# Design review: a nanobody against mannitol-specific enzyme IIA

A histidine stood out at this site, set among loops rich in methionine and flanked by helices. The target was the mannitol-specific phosphotransferase enzyme IIA component, and the binder was a 116-residue nanobody. All structures and binding effects described here came from computation, not from measurement.

Target sequence: MSKVLNENNIFLGLDSVSKEEAITLAGRKLVENGYVKEEYIPAMLEREKVMTTYMGMGVAIPHGVNEAKKEILSSGIVILQFPNGIDFDGEKAYLLIGIAGVGDEHLEILSNIAVVLDDDLTERLKNSNDKQAFMEAFAN

Starting nanobody: EVKLVESGGGLVQPGGSLRLSCAASGSILLFNAIGWYRQTPGKQRDLVADILVSGKAKYGDSVKGRFTISRDNTKNTVYLQMNSLKPEDTAVYYCYGVSWLLKEYWGQGTQVTVSS

Here is the predicted structure of the unmutated complex.
Amino acid sequence: MSKVLNENNIFLGLDSVSKEEAITLAGRKLVENGYVKEEYIPAMLEREKVMTTYMGMGVAIPHGVNEAKKEILSSGIVILQFPNGIDFDGEKAYLLIGIAGVGDEHLEILSNIAVVLDDDLTERLKNSNDKQAFMEAFAN
Amino acid sequence: EVKLVESGGGLVQPGGSLRLSCAASGSILLFNAIGWYRQTPGKQRDLVADILVSGKAKYGDSVKGRFTISRDNTKNTVYLQMNSLKPEDTAVYYCYGVSWLLKEYWGQGTQVTVSS
């Protein structure tokens, strides 16, 4: 199910930057798509400092600390593709999936992402220039 | 609601081995970190071991070198292999997880007794 994913949420071919810059960019895309207020961006950086949002398999799932839930306007995700990877303390993230979820949708979104990920999928997507492949991969 | 269920506790002789399992009712990929604490009567719960999704593990000083934590994502289970057990390892062992939203989940506990 892609009720929170469409082509406007997918950003391909991005240049590698620092972890903090990549998380900030994911937050900016969440703001631009109307999912969160600007104040959510620092909360995403704070969340990464508490415990990394890198989940393995070349994927990170940046999101804000719980205290920043009031900055979430509606549920949504953004997918940022970095073909050359972002360094997450010695691990490479090729996909950053920025997450905003209202209420129980946060866990539902995380669950849907976790179910579909494996190393083979990330290898295919990290070099894909076809947004449809991303929508098909993360559809419910 | 995600639940964590421990199994594998019991009575074992000093020097013996035991393997604890913690089964999640959903995907363990929903946990930023998942692992084990233990508690003896009258004391606070102490970290035994935890493991990140990346596979990076952390151990309490008293168990380092004797215990090994591992995860099997396909079975949604985390294991604690306990070798060279000592009487001081006797405790209730709790599985715990910290979600990506930093919410803490605790299992019910399983008793491990190391005694002749």

Numbering is sequential along each chain, not by an antibody scheme.

In the starting model, the binder's Trp100 in CDR3 hydrogen-bonded through its backbone to that histidine, His63, and to the target's Arg47, while resting against target residues Thr53, Met55, Ile61 and Leu110. In CDR1, Asn32 hydrogen-bonded to the target's Arg47 and Thr52 backbone. CDR2 touched the target's Met55 through Val53.

## 1. S54Y

The S54Y variant looked like a better binder than the starting design in the predictions. The binder's Ser54, in CDR2, had made no consistent contact, whereas tyrosine lay against the target's Tyr54, Met55, Gly56 and Glu91. Its broad ring probably covered surface that serine could not reach. The mutation was carried forward.

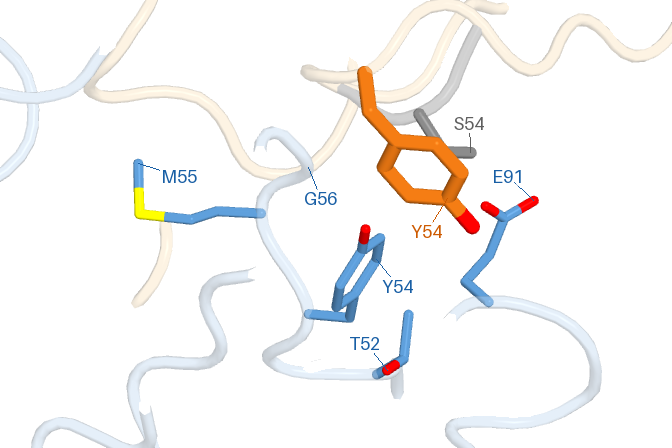
S54Y beside target residues Tyr54, Met55, Gly56 and Glu91, with the old side chain in gray, the new one in orange and the target's residues in blue. Dashes in these pictures mark polar contacts in a single prediction; only those that persist from model to model count as bonds in the text.

## 2. L102Y

The takeaway for L102Y was that predicted binding deteriorated. Leucine at this CDR3 position had leaned on the target's Arg47 and Val50. Tyrosine kept both contacts and added a hydrogen bond to Arg47, so the contacts alone did not explain the loss. Leu102 stayed.

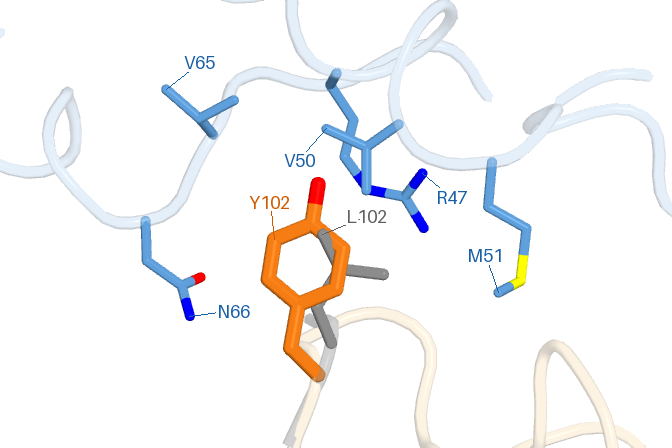
L102Y with target residues Arg47, Val50 and Met51.

## 3. Y54E

Modeling indicated that Y54E might render the binder less potent at binding than the best design so far. Glutamate still touched the target's Tyr54 but gave up Met55, Gly56 and Glu91. A negative charge near the target's Glu91 may have compounded the loss of the ring, and the binder kept its tyrosine.

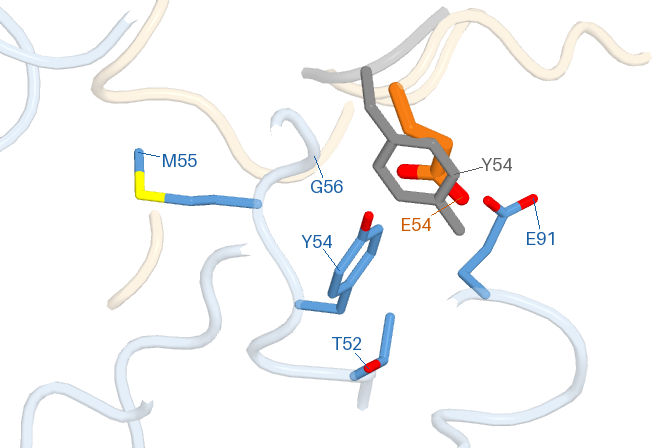
L-shaped views aside, this shows Y54E with target residues Tyr54, Met55, Gly56 and Glu91.

## 4. L101D

Against the target, L101D made for an essentially unchanged binder in the calculations. In the best design so far, Leu101 of CDR3 touched the target's His106. Aspartate lost that contact but formed a backbone hydrogen bond to the target's Asn66, suggesting that a hydrophobic side chain was dispensable here. It was not adopted.

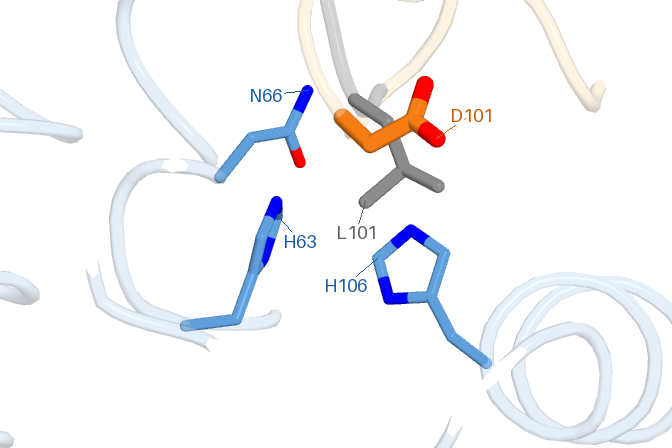
L101D with target residues His63, Asn66 and His106.

## 5. Y54V

Modeling suggested that, upon Y54V, the binder lost affinity for the target. Valine retained the target's Tyr54 and Glu91 but no longer reached Met55 or Gly56. Elsewhere, the binder's Leu29 met the target's Met57, and Trp100 met the target's Tyr54. These gains apparently did not offset a poorer fit for the short, branched side chain, which was discarded.

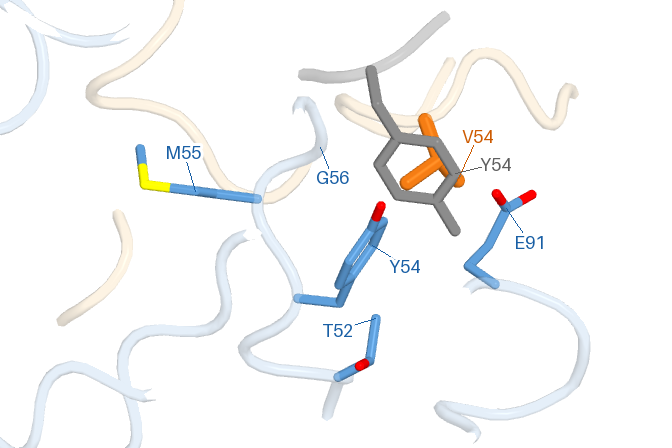
Y54V with target residues Tyr54, Met55, Gly56 and Glu91.

## 6. Y54L

Y54L was predicted to be unfavorable for binding. Like valine, leucine touched the target's Tyr54 and Glu91 while losing Met55 and Gly56. Hydrophobicity alone therefore seemed insufficient to replace the flat ring, and tyrosine remained.

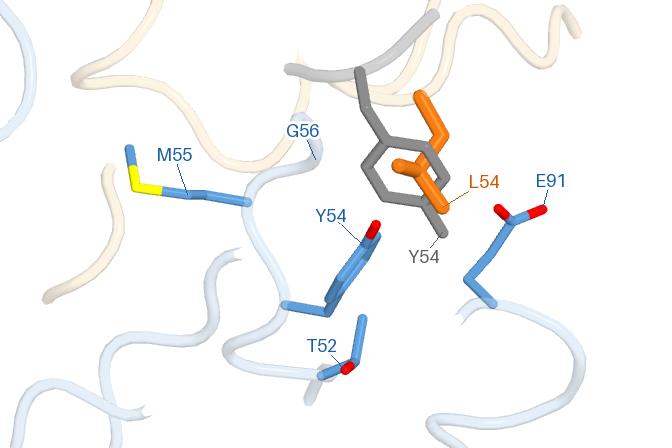
Y54L with target residues Tyr54, Met55, Gly56 and Glu91.

## 7. A33L+L101Y

The A33L+L101Y variant looked, in the models, like a better binder than the best design so far. In CDR1, Leu33 touched the target's Met51 as alanine had, now with a larger nonpolar side chain. In CDR3, Tyr101 extended leucine's contact with the target's His106 to His63, Lys69 and Leu110. Either mutation could have helped, and this round could not separate them. Both were carried forward.

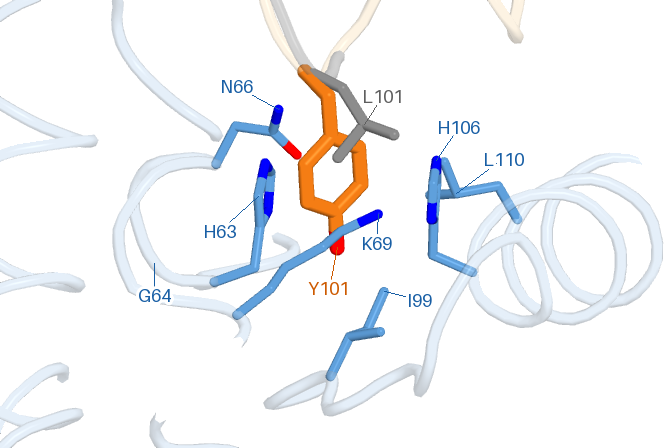
L101Y with target residues His63, Lys69, His106 and Leu110.

## 8. S27H

For S27H, the computed takeaway was that binding held steady. Ser27 in CDR1 had only grazed the target's Ala114. Histidine hydrogen-bonded to that residue's backbone and rested against it and neighboring Val115, while the binder's Trp100 gained the target's Tyr54. Contacts at this edge of the site may have been too exposed to add much. Serine was retained.

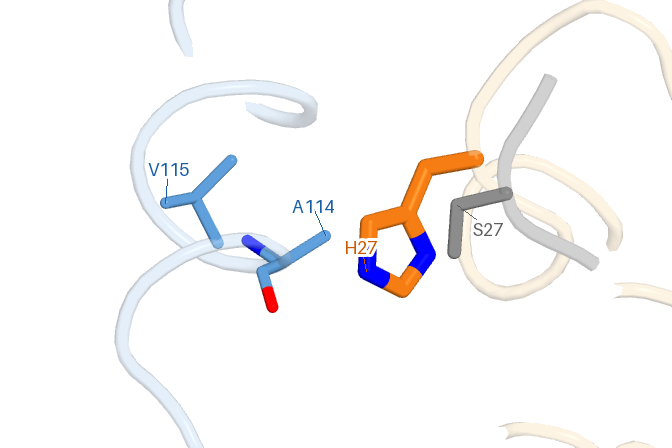
S27H with target residues Ala114 and Val115.

## 9. Y101D

The predictions suggested that Y101D might leave the binder about as potent at binding as the best design so far. Aspartate replaced the ring's contacts with a salt bridge to the target's Lys69, hydrogen bonds to His106 and Asn66 (the latter through the backbone), and a contact with Leu107. The binder's Val98 gained the target's Met51, while Leu30 lost the target's Leu110.

Tyr101 stayed. However, aspartate had now matched both leucine and tyrosine, an indirect hint that Leu33 mattered more in round 7.

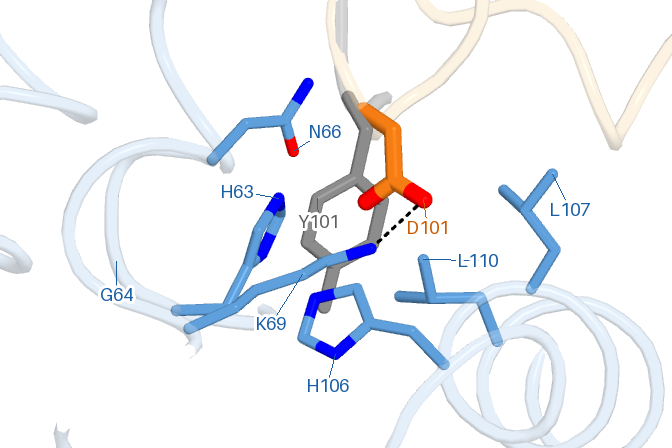
Y101D with target residues Asn66, Lys69, His106 and Leu107.

## 10. L33P

Against the target, L33P made for a worse predicted binder. Proline lost leucine's contact with the target's Met51, as did the binder's Leu52. Next door, Asn32 lost its hydrogen bonds to the target's Arg47 and Thr52 backbone. Proline restricts the backbone and lacks an amide hydrogen, so it may have distorted this end of CDR1. New contacts from Trp100 to the target's Tyr54 and from the Tyr101 backbone to the target's Asn66 did not compensate, and Leu33 was kept.

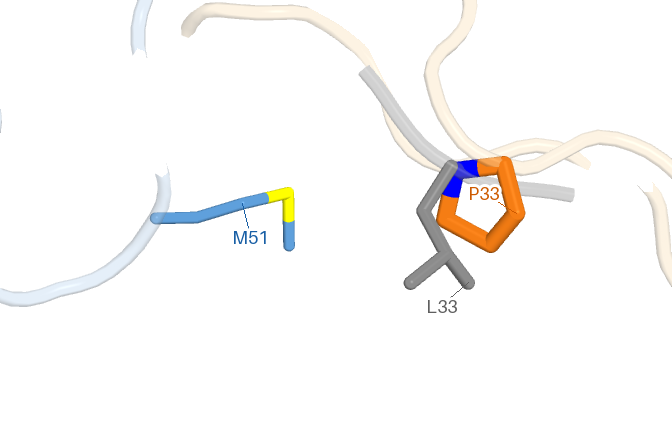
L33P with target residue Met51.

## 11. Y54R

Modeling suggested that Y54R cost the binder affinity. By this round, the binder's tyrosine touched just the target's Tyr54 and Glu91. Arginine kept the former and made a salt bridge with the latter. Trp100 and Tyr101 gained the same contacts as in round 10, and Leu102 reached the target's Met51.

However, the binder's Leu33 and Leu52 both left Met51, and Asn32 lost its hydrogen bond to the target's Arg47. That disruption may have outweighed the charge pairing. Arginine was dropped.

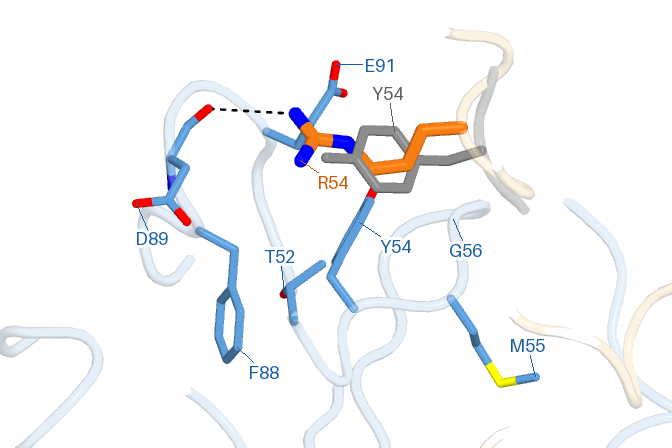
Y54R with target residues Tyr54, Asp89 and Glu91.

## 12. Y54M

Y54M was computed to be neutral for binding. Methionine stayed against the target's Tyr54 but lost Glu91. The binder's Trp100 exchanged its packing against the target's His63 for the target's Tyr54, and Tyr101 gained the backbone hydrogen bond to Asn66. A flexible, uncharged side chain could apparently stand in for the ring in this design, but tyrosine remained.

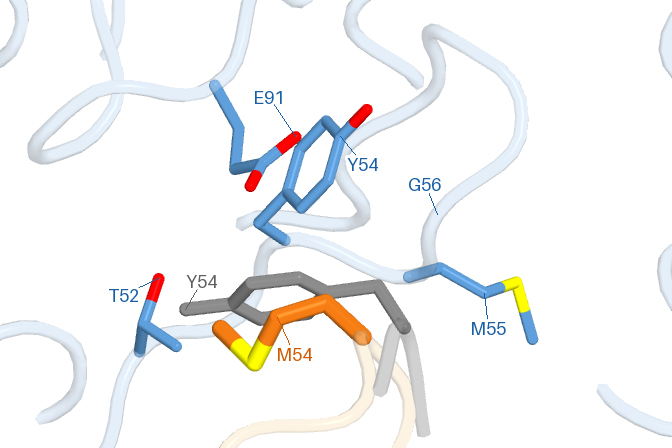
Y54M with target residues Tyr54, Met55 and Glu91.

## 13. V53A

The V53A variant looked like a far better binder than the best design so far, as modeled. Alanine at this CDR2 position touched the target's Met55, just as valine had. Trp100 and Tyr101 shifted their contacts as in round 12, where the outcome was neutral, so those shifts did not readily explain the gain. Removing valine's branches may have relieved crowding against Met55. The mutation was carried forward.

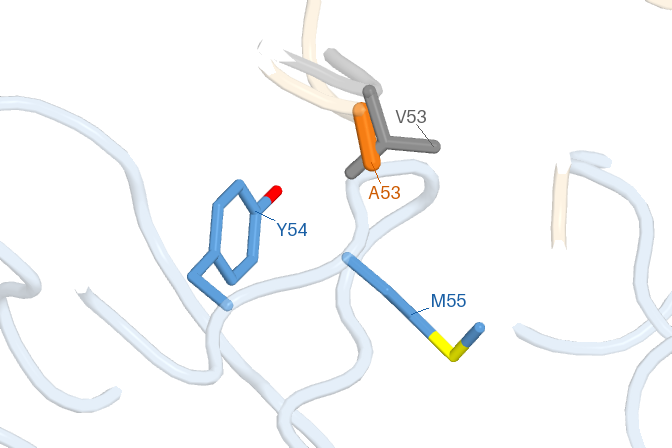
V53A with target residues Tyr54 and Met55.

## 14. Y101R

The takeaway for Y101R was that predicted binding held steady. Arginine lost tyrosine's contacts with the target's His63, Lys69 and Leu110, but lay against and hydrogen-bonded to Asn66 and His106, and also bonded to the target's Gly101 backbone. The binder's Val2 and Leu30 gained the target's Leu107, and Leu29 gained Met55, while Trp100 lost the target's Tyr54. This largely polar patch seemed to accept either charge. Tyr101 was retained.

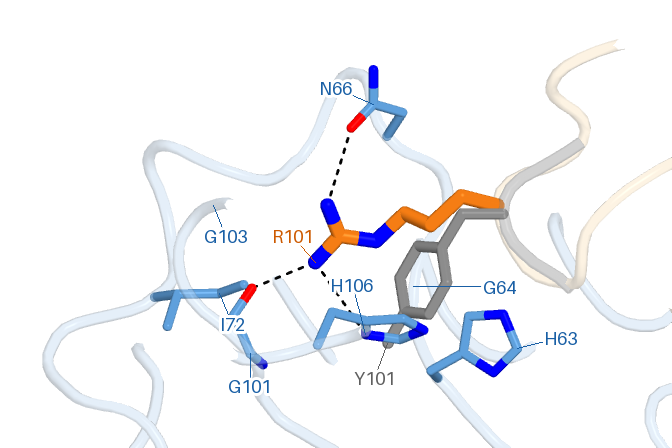
Y101R with target residues His63, Asn66, Gly101 and His106.

## 15. Y54S

By the calculations, Y54S might leave the binder equally potent at binding, relative to the best design so far. The restored serine touched the target's Tyr54 but not Glu91. The ring's advantage in round 1 thus seemed to depend on context, perhaps fading once Ala53 let CDR2 sit closer. The reversion was not adopted.

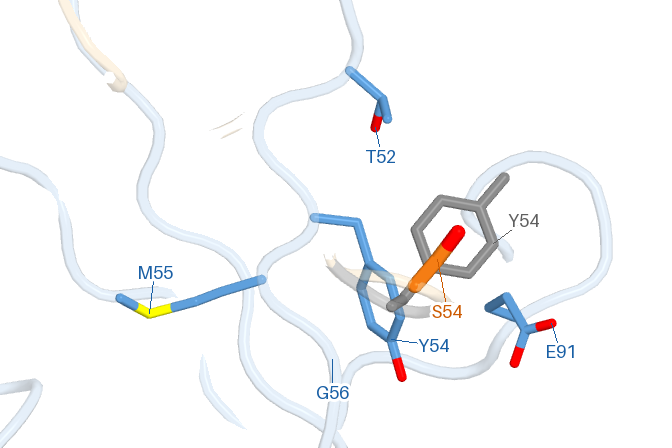
Y54S with target residues Tyr54, Met55 and Glu91.

## The final design

The best design overall came from round 13 and carried A33L+V53A+S54Y+L101Y. It was predicted to bind far better than the start, with a confidently modeled interface.

Final nanobody: EVKLVESGGGLVQPGGSLRLSCAASGSILLFNLIGWYRQTPGKQRDLVADILAYGKAKYGDSVKGRFTISRDNTKNTVYLQMNSLKPEDTAVYYCYGVSWYLKEYWGQGTQVTVSS

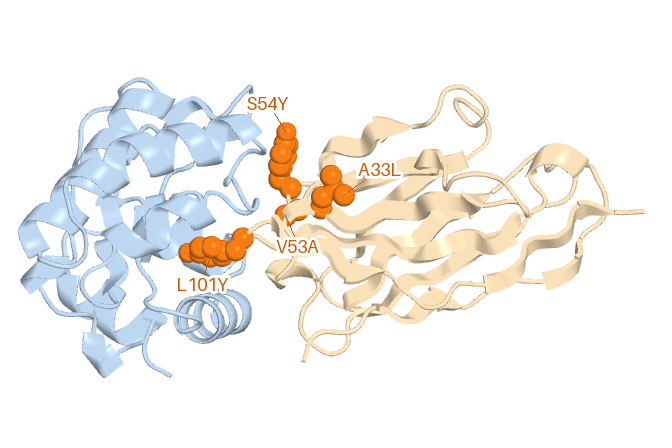
The whole final complex, with the target in pale blue, the binder in pale orange and the side chains that differ from the start as orange spheres.

## What the predictions favored

The predictions favored a nonpolar interface secured by hydrogen bonds. The binder's Trp100 spanned the target's Thr53, Tyr54, Met55, Ile61 and Leu110, with backbone bonds to Arg47 and His63. Asn32 bonded to the target's Arg47 and Thr52. Neither binder residue was mutated, so their importance was inferred from contacts.

The clearest preference was for a small side chain, alanine, at binder position 53, facing the target's Met55. Leucines at 33 and 52 covered the target's Met51, and leucine suited position 102, beside the target's Arg47 and Val50. Position 54 favored tyrosine, although methionine and serine each matched it in later designs. Position 101 tolerated aliphatic, aromatic and charged side chains, and histidine at 27 added nothing.

The models argued against proline at 33, tyrosine at 102, and charged or branched aliphatic residues at 54. An added hydrogen bond or salt bridge did not by itself improve predicted binding, and both mutations that pulled the binder away from the target's Met51 made it worse.